The target is a flagellar biosynthesis/type III secretory pathway chaperone from Celerinatantimonas, or possibly one domain of it: MLESLLTQQQQLLEKLMQALQEEQQVLAERNIDGINAIAQQKNILLEQLNENDHLIEAHPKRQLLTSEPQLIAKRKQLTKMLSVCQQANTINGRIIKASSEEVEKLAHQMNHLMQQTSMTYDKAGRQHTASRHGKSFKA

The starting design is a 66-residue minibinder: DDDDEFKKIAAILNAFEALLLEALKKLLDRDDDDEDEAEEIRESQRRALEAYRRAFEELEEAEEEE

Modelled complex:
């Protein structure tokens, strides 16, 4: 049922919102173990959100998100929750980048490359460093 | 410095998370008539999720070095 998928997405977004708020405190304290634990939790949540999103997108009755009043309301609620998560993520990013301009420039470059071409960083991260010592160098 | 490497990886995770959240929002609000747009967003979403996973693995390695 499409409604069940929307409810599951809401529950996942609630967990993500909580993780983002906890991350803000952990970043302010520079608790490296805590940052890593939150990143692991978010990795799981983002994968779950992505999988559930695919189920919603492929649902045979997806059109009801634009025509059924109760589902329209749930969709708008989820969109608002996503906006709250985006705002929290932006705050956390500002905390992370407060000490280094170089980190911000790197993140921009990676974003730009992912948008324009295949992500050579993700698919062949070692290939970007192949001129130094790729995985296969005299191994 | 180890602290700088940690911040670089954390910034990368943050950036890809931002892309994933935007993709989720766009897919949720998309009309049925935009099938080509949906496919582009799903591909960007897949790439961003994979990038996040790889950056997380690098973050774990940086933590273990300390």
């Amino acid at each position: 049922m499409l409604e069940s998928l929307l409810t599951q997405q809401q529950q996942l977004l609630e967990k993500l919102m909580q993780a983002l708020q906890e991350e803000q405190q952990v970043l302010a304290e520079r608790n490296i173990d805590g940052i890593n634990a939150i990143a692991q939790q978010k990795n799981i949540l983002l994968e779950q959100l992505n999988e559930n999103d695919h189920l919603i997108e492929a649902h045979p009755k997806r059109q009801l998100l634009t025509s059924e009043p109760q589902l329209i309301a749930k969709r708008k609620q989820l969109t608002k929750m996503l906006s709250v998560c985006q705002q929290a993520n932006t705050i956390n990013g500002r905390i992370i980048k407060a000490s280094s301009e170089e980190v911000e420039k790197l993140a921009h470059q990676m974003n730009h490359l992912m948008q324009q071409t295949s992500m050579t960083y993700d698919k062949a991260g070692r290939q970007h460093t192949a001129s130094r010592h790729g995985k296969s160098f005299k191994a | 410095d180890d602290d700088d490497e940690f911040k670089k990886i954390a910034a990368i995770l943050n950036a890809f998370e931002a892309l994933l959240l935007e993709a989720l929002k766009k897919l949720l609000d998309r009309d049925d008539d935009d099938e080509d747009e949906a496919e582009e967003i799903r591909e960007s979403q897949r790439r961003a999720l994979e990038a996040y996973r790889r950056a997380f693995e690098e973050l774990e390695e940086a933590e273990e070095e300390e």

The site is a long, mostly helical surface. The binder's first helix runs from a hydrophobic patch at target Ile32, Ile35 and Ile96, past Asn89, to Arg75 and Leu78. A loop turns near target Glu57 and Arg62, and the second helix returns along target Asp53, Asn50 and Ala39. All structures and binding changes here come from a model's prediction of each interface, not from measurement. Each variant is made from the best design so far, the parent sequence, and compared with it.

The first variant changes lysine 7 to glutamine, in the first helix, where the lysine rests against target Ser99 near the like charge of target Arg30. Predicted affinity holds level, and the edit is not kept. Gln7 touches target Ile96 and hydrogen-bonds to its backbone, but trading the charge for that contact apparently buys little.

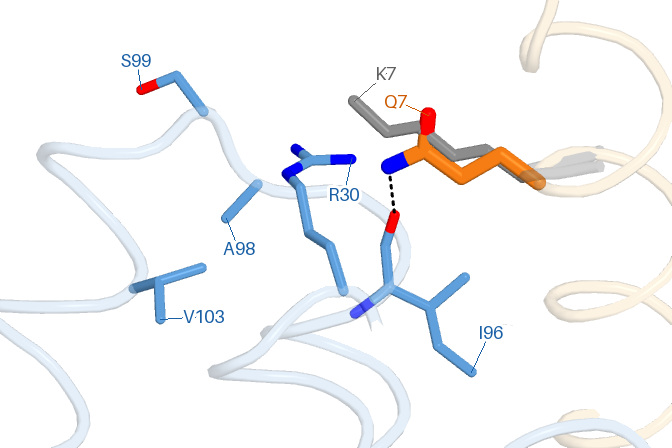
Lysine 7 to glutamine, with the old side chain in gray, the new one in orange, and target residues including Arg30, Ile96 and Ser99 in blue. These views use one predicted model apiece and draw its polar contacts as dashes; some don't hold up in repeat predictions, and the text doesn't count them.

Next, lysine 7 to tyrosine comes with leucine 24 to methionine, farther along the same helix against target Leu49, Asp53 and Leu82. The pair is predicted to boost binding, and both edits enter the parent sequence. Tyr7 hydrogen-bonds to the backbone of target Leu27 and contacts that residue plus target Arg30, Ile35, Ile96 and Ser99, while Met24 keeps the leucine's partners. The ring's broad reach is the likelier cause, though neither edit is tested alone.

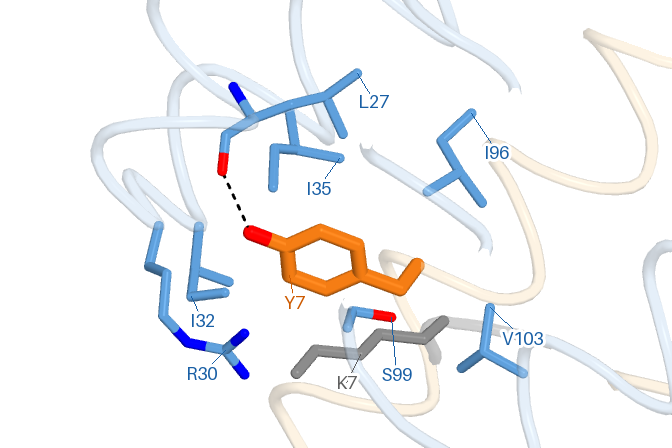
Lysine 7 to tyrosine, among target Leu27, Arg30, Ile35, Ile96 and Ser99.

Leucine 27 to tryptophan alters the end of the binder's first helix, where the leucine touches target Glu57 and makes a backbone hydrogen bond to target Arg62. The variant underperforms in silico. Trp27 reaches target Ile56 and Leu65 as well as Glu57, but the hydrogen bond goes, as do the salt bridges from binder Asp29 and Arg30 to target Arg75 and Glu57. The bulky ring probably disturbs this polar network.

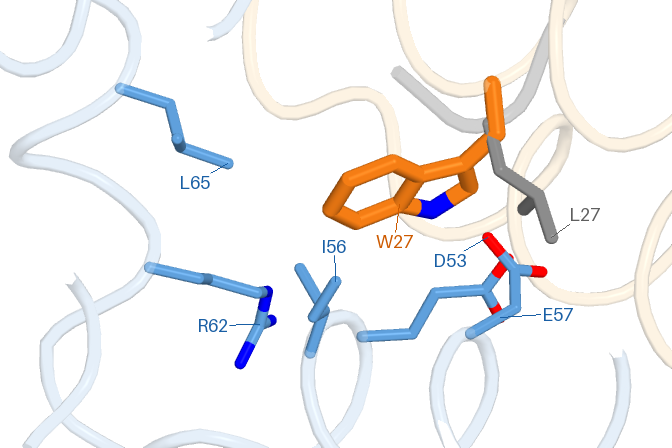
Leucine 27 to tryptophan, beside target Ile56, Glu57, Arg62 and Leu65.

Alanine 10 to leucine enlarges a first-helix side chain that touches only target Ile96. Predicted affinity rises, and the edit is carried forward. Leu10 spans target Ile35 and Ile96, plausibly filling hydrophobic space that a methyl group leaves open. The binder also shifts, giving up some contacts at its Asp3 and Asp4 and gaining others along its second helix.

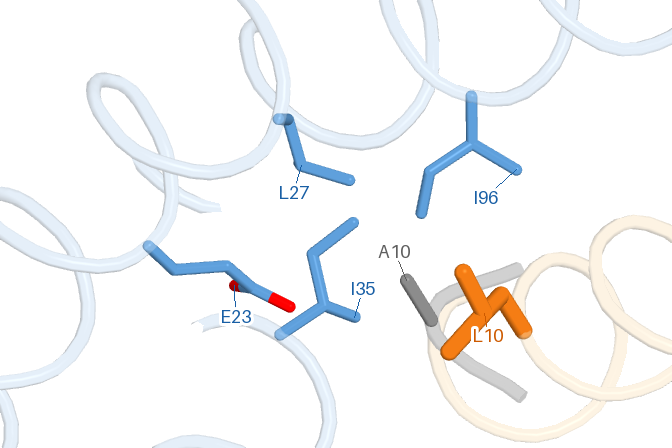
Alanine 10 to leucine, with target Leu27, Ile35 and Ile96.

In the second helix, alanine 38 to leucine is paired with leucine 49 to phenylalanine. The alanine only grazes target Glu57, and the original leucine lies on target Asn50. The result is a predicted loss. Leu38 gains no real contact, while Phe49 leaves Asn50 for target Glu47. Both edits add hydrophobic bulk beside polar residues, which may offer little to bury it against.

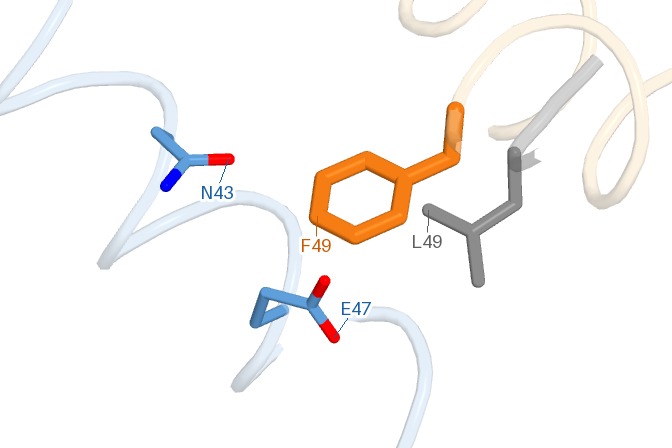
Leucine 49 to phenylalanine near target Asn43 and Glu47, with the old binder laid onto the new pose.

Phenylalanine 6 to isoleucine and alanine 11 to glutamate both fall early in the first helix, where the ring covers target Ile32 and Ile35 and the alanine just brushes target Ile96. Predicted affinity falls sharply. The model cannot place this binder reliably, so there are no new contacts to read. Losing the ring, bringing a charge near the hydrophobic patch, or both could be responsible.

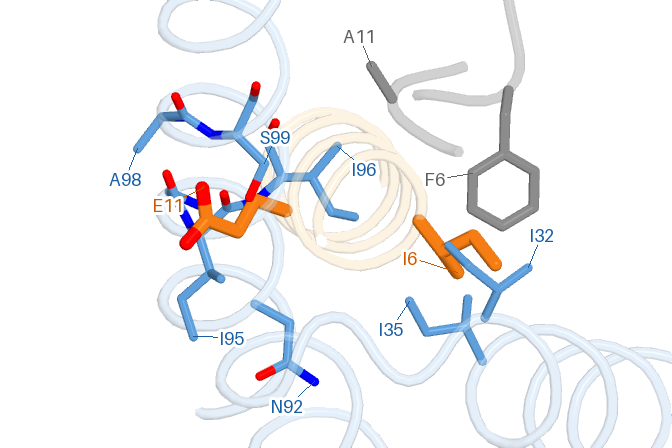
Phenylalanine 6 to isoleucine and alanine 11 to glutamate, laid onto the earlier pose near target Ile32, Ile35 and Ile96.

Phenylalanine 56 to tryptophan replaces a second-helix ring lying across target Ala39, Gln40 and Asn43. The predicted effect is negative. Trp56 keeps the first two partners but loses Asn43, and a few distant contacts slip, suggesting that the larger ring changes how the binder sits.

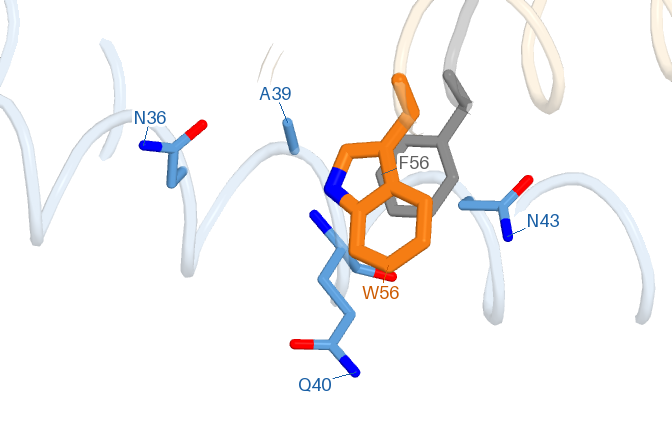
Phenylalanine 56 to tryptophan, against target Asn36, Ala39, Gln40 and Asn43.

Another variant combines glutamate 17 to aspartate with leucine 27 to alanine. The glutamate, midway along the first helix, forms a salt bridge with target Lys42 and touches target Leu46 and Asn89; the leucine has its backbone bond to target Arg62. Together they are predicted to diminish binding greatly. Asp17 retains only the salt bridge, and Ala27 loses the hydrogen bond and hardly reaches the target. Nearby links to target Thr79 and Glu57 also vanish. Shortening both side chains may loosen two regions at once, but their shares cannot be separated.

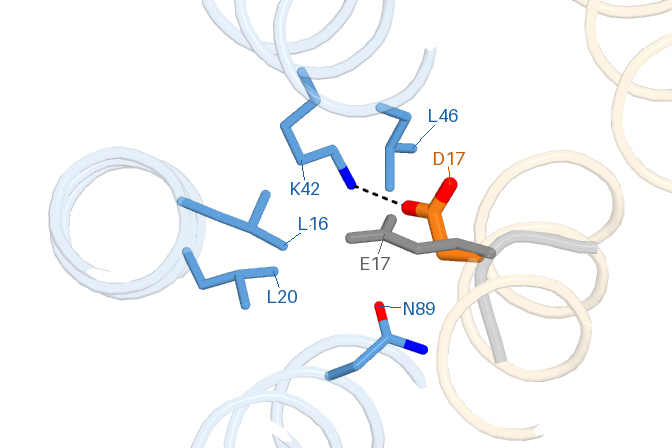
Glutamate 17 to aspartate, with target Lys42, Leu46 and Asn89.

Glutamate 17 to threonine revisits the partner of target Lys42, now alongside arginine 30 to methionine in the loop. That arginine pairs with target Glu57 and lies against target Arg62. Predicted affinity falls. The pose shifts and both salt bridges disappear, although Thr17 still touches target Leu46 and Asn89 and Met30 makes a backbone hydrogen bond to Arg62. The loop's lost charge pair is a plausible cause, which this variant alone cannot establish.

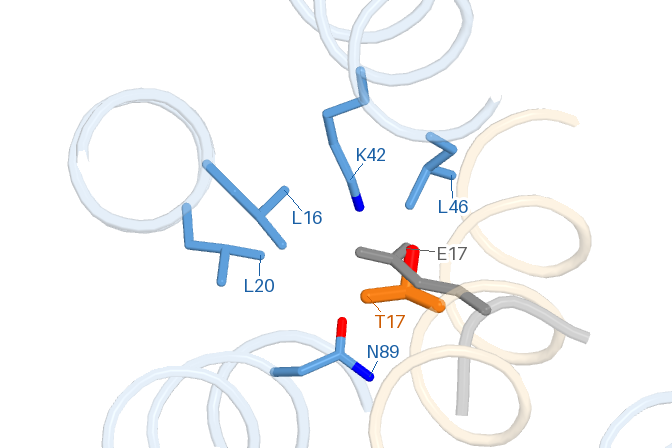
Glutamate 17 to threonine, beside target Lys42, Leu46 and Asn89.

Aspartate 32 to proline, in the loop, comes with glutamine 45 to lysine, in the second helix. The aspartate pairs with target Arg62 and touches target Gln63, and the glutamine hydrogen-bonds to target Asp53. This variant outperforms in silico and becomes the parent sequence. Lys45 forms a salt bridge with Asp53 and a hydrogen bond to target Asn50, while Pro32 settles on target Thr66. Better charge pairing, a stiffer loop, or both may explain it.

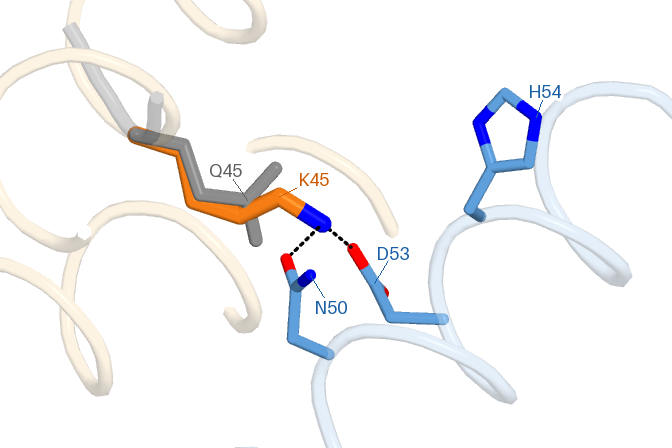
Glutamine 45 to lysine, facing target Asn50, Asp53 and His54.

Aspartate 3 to asparagine and glutamate 17 to arginine remove two first-helix acids, one touching target Val103 and the other paired with target Lys42. Predicted binding is essentially unchanged, and the parent sequence stays. Asn3 has no lasting contact. Arg17 keeps the glutamate's packing and hydrogen-bonds to target Asn89, perhaps offsetting its like charge beside Lys42. The salt bridge here looks dispensable.

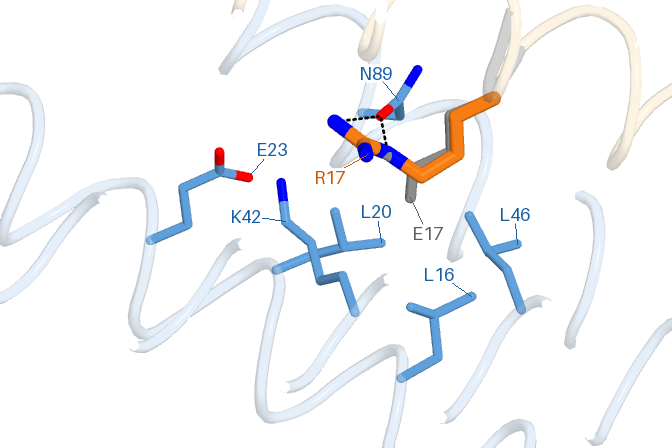
Glutamate 17 to arginine, among target Glu23, Lys42, Leu46 and Asn89.

Glutamate 22 to aspartate is then joined by leucine 27 to tyrosine. The first-helix glutamate hydrogen-bonds to target Gln86, and the leucine meets target Glu57 and Arg62. A predicted loss follows. Asp22 scarcely reaches Gln86, and binder Lys25 loses its bond to that residue too. Tyr27 stays on Glu57 but, like tryptophan and alanine before it, lacks the backbone bond to Arg62. Either edit could account for the result.

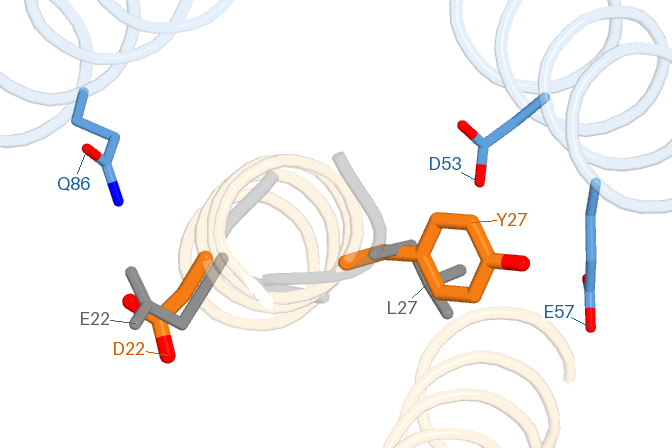
Leucine 27 to tyrosine and glutamate 22 to aspartate, with target Asp53, Glu57 and Gln86.

Aspartate 3 to glutamate lengthens the acid touching target Val103. The predicted effect is neutral, so the aspartate remains. Glu3 makes the same contact, as one might expect of a tolerant position at the interface's edge.

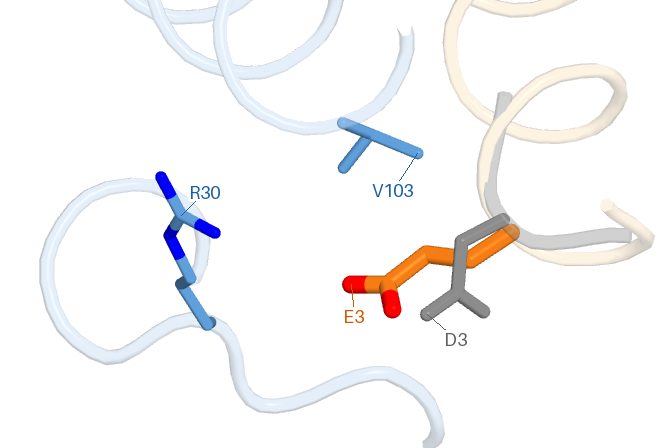
Aspartate 3 to glutamate, near target Arg30 and Val103.

Leucine 10 to phenylalanine and leucine 28 to glutamate lie toward opposite ends of the first helix, the former on target Ile35 and Ile96, the latter on target Arg75 and Leu78. The variant underperforms badly in silico. No dependable bound arrangement emerges, so contacts cannot explain it. The ring may be too large for its space, or the carboxylate may suit Leu78 poorly despite the neighboring arginine.

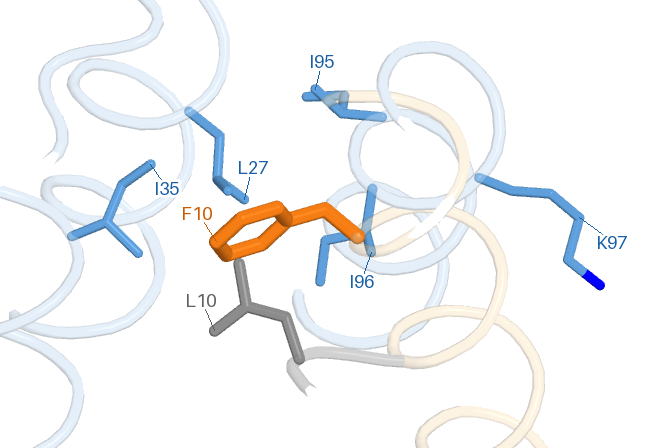
Leucine 10 to phenylalanine, laid onto the earlier pose beside target Leu27, Ile35 and Ile96.

Glutamate 17 to threonine returns, this time with alanine 18 to glycine. The glutamate still pairs with target Lys42, while the alanine only skims target Gln86 and Asn89. Predicted affinity is about the same, and neither edit is kept. Thr17 gives up Lys42 but holds target Leu46 and Asn89, and Gly18 remains peripheral. This suggests that the earlier threonine variant suffered mainly from replacing binder Arg30.

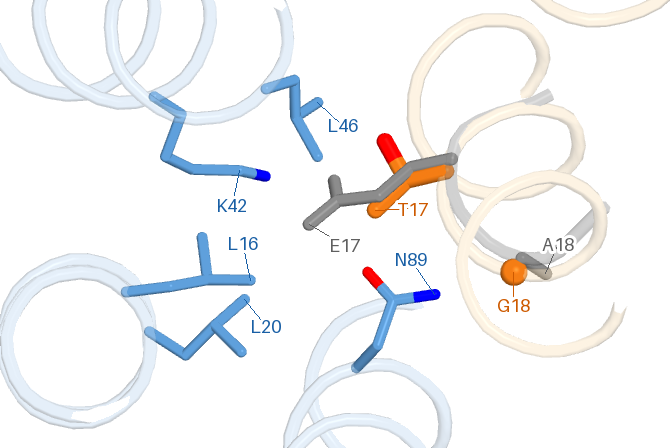
Glutamate 17 to threonine and alanine 18 to glycine, with target Lys42, Leu46 and Asn89.

Phenylalanine 56 to arginine puts a flexible, charged side chain where the ring covers target Ala39, Gln40 and Asn43. The edit is predicted to diminish binding. Arg56 touches only Asn43, and a new hydrogen bond from binder Glu63 to target Asn36 apparently does not compensate. Of the three residues tried here, phenylalanine seems to match the surface best.

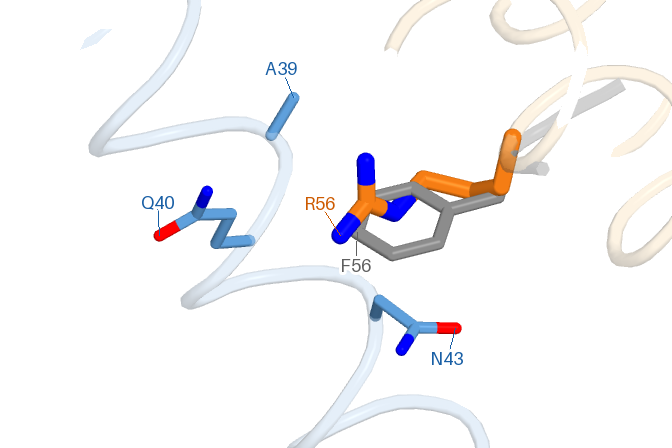
Phenylalanine 56 to arginine, against target Ala39, Gln40 and Asn43.

The best design overall carries Tyr7, Leu10, Met24, Pro32 and Lys45, for a large predicted gain over the start: DDDDEFYKILAILNAFEALLLEAMKKLLDRDPDDEDEAEEIRESKRRALEAYRRAFEELEEAEEEE

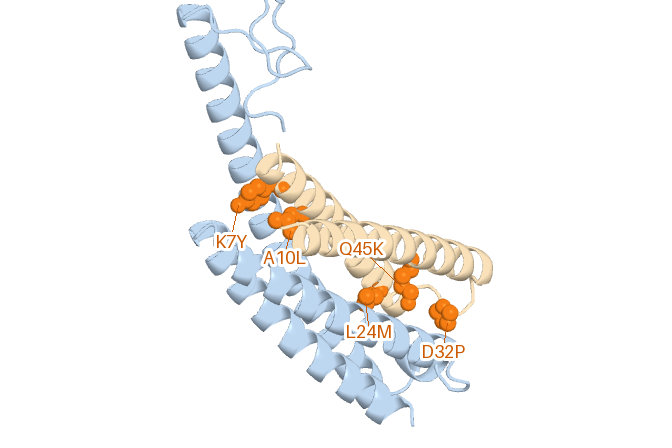
The final complex, with the target in pale blue, the binder in pale orange, and side chains that differ from the start as orange spheres.

Against this target, the predictions favor well-fitted hydrophobic side chains early in the binder's first helix: Phe6 and Leu10 over target Ile32, Ile35 and Ile96, with Tyr7 alongside, finally resting on target Ser99 and Ser100. Of the retained edits, only Leu10 is shown to help by itself. Farther along, the favored design keeps nonpolar Met24 and Leu28 against target Leu82 and Leu78, and leucine at position 27. Positive side chains at binder positions 30, 42 and 45 meet target Glu57 and Asp53, proline sits in the loop, and Phe56 covers target Ala39, Gln40 and Asn43.

Binder positions 3 and 17 appear to accept several polar side chains. The predictions disfavor tryptophan at 27 and tryptophan or arginine at 56. On the less certain evidence of paired edits, they also argue against removing binder Arg30, adding hydrophobic bulk at 38 and 49, shortening 17 and 27 together, and reshaping the hydrophobic contacts at 6 or 10 while placing an acid at 11 or 28.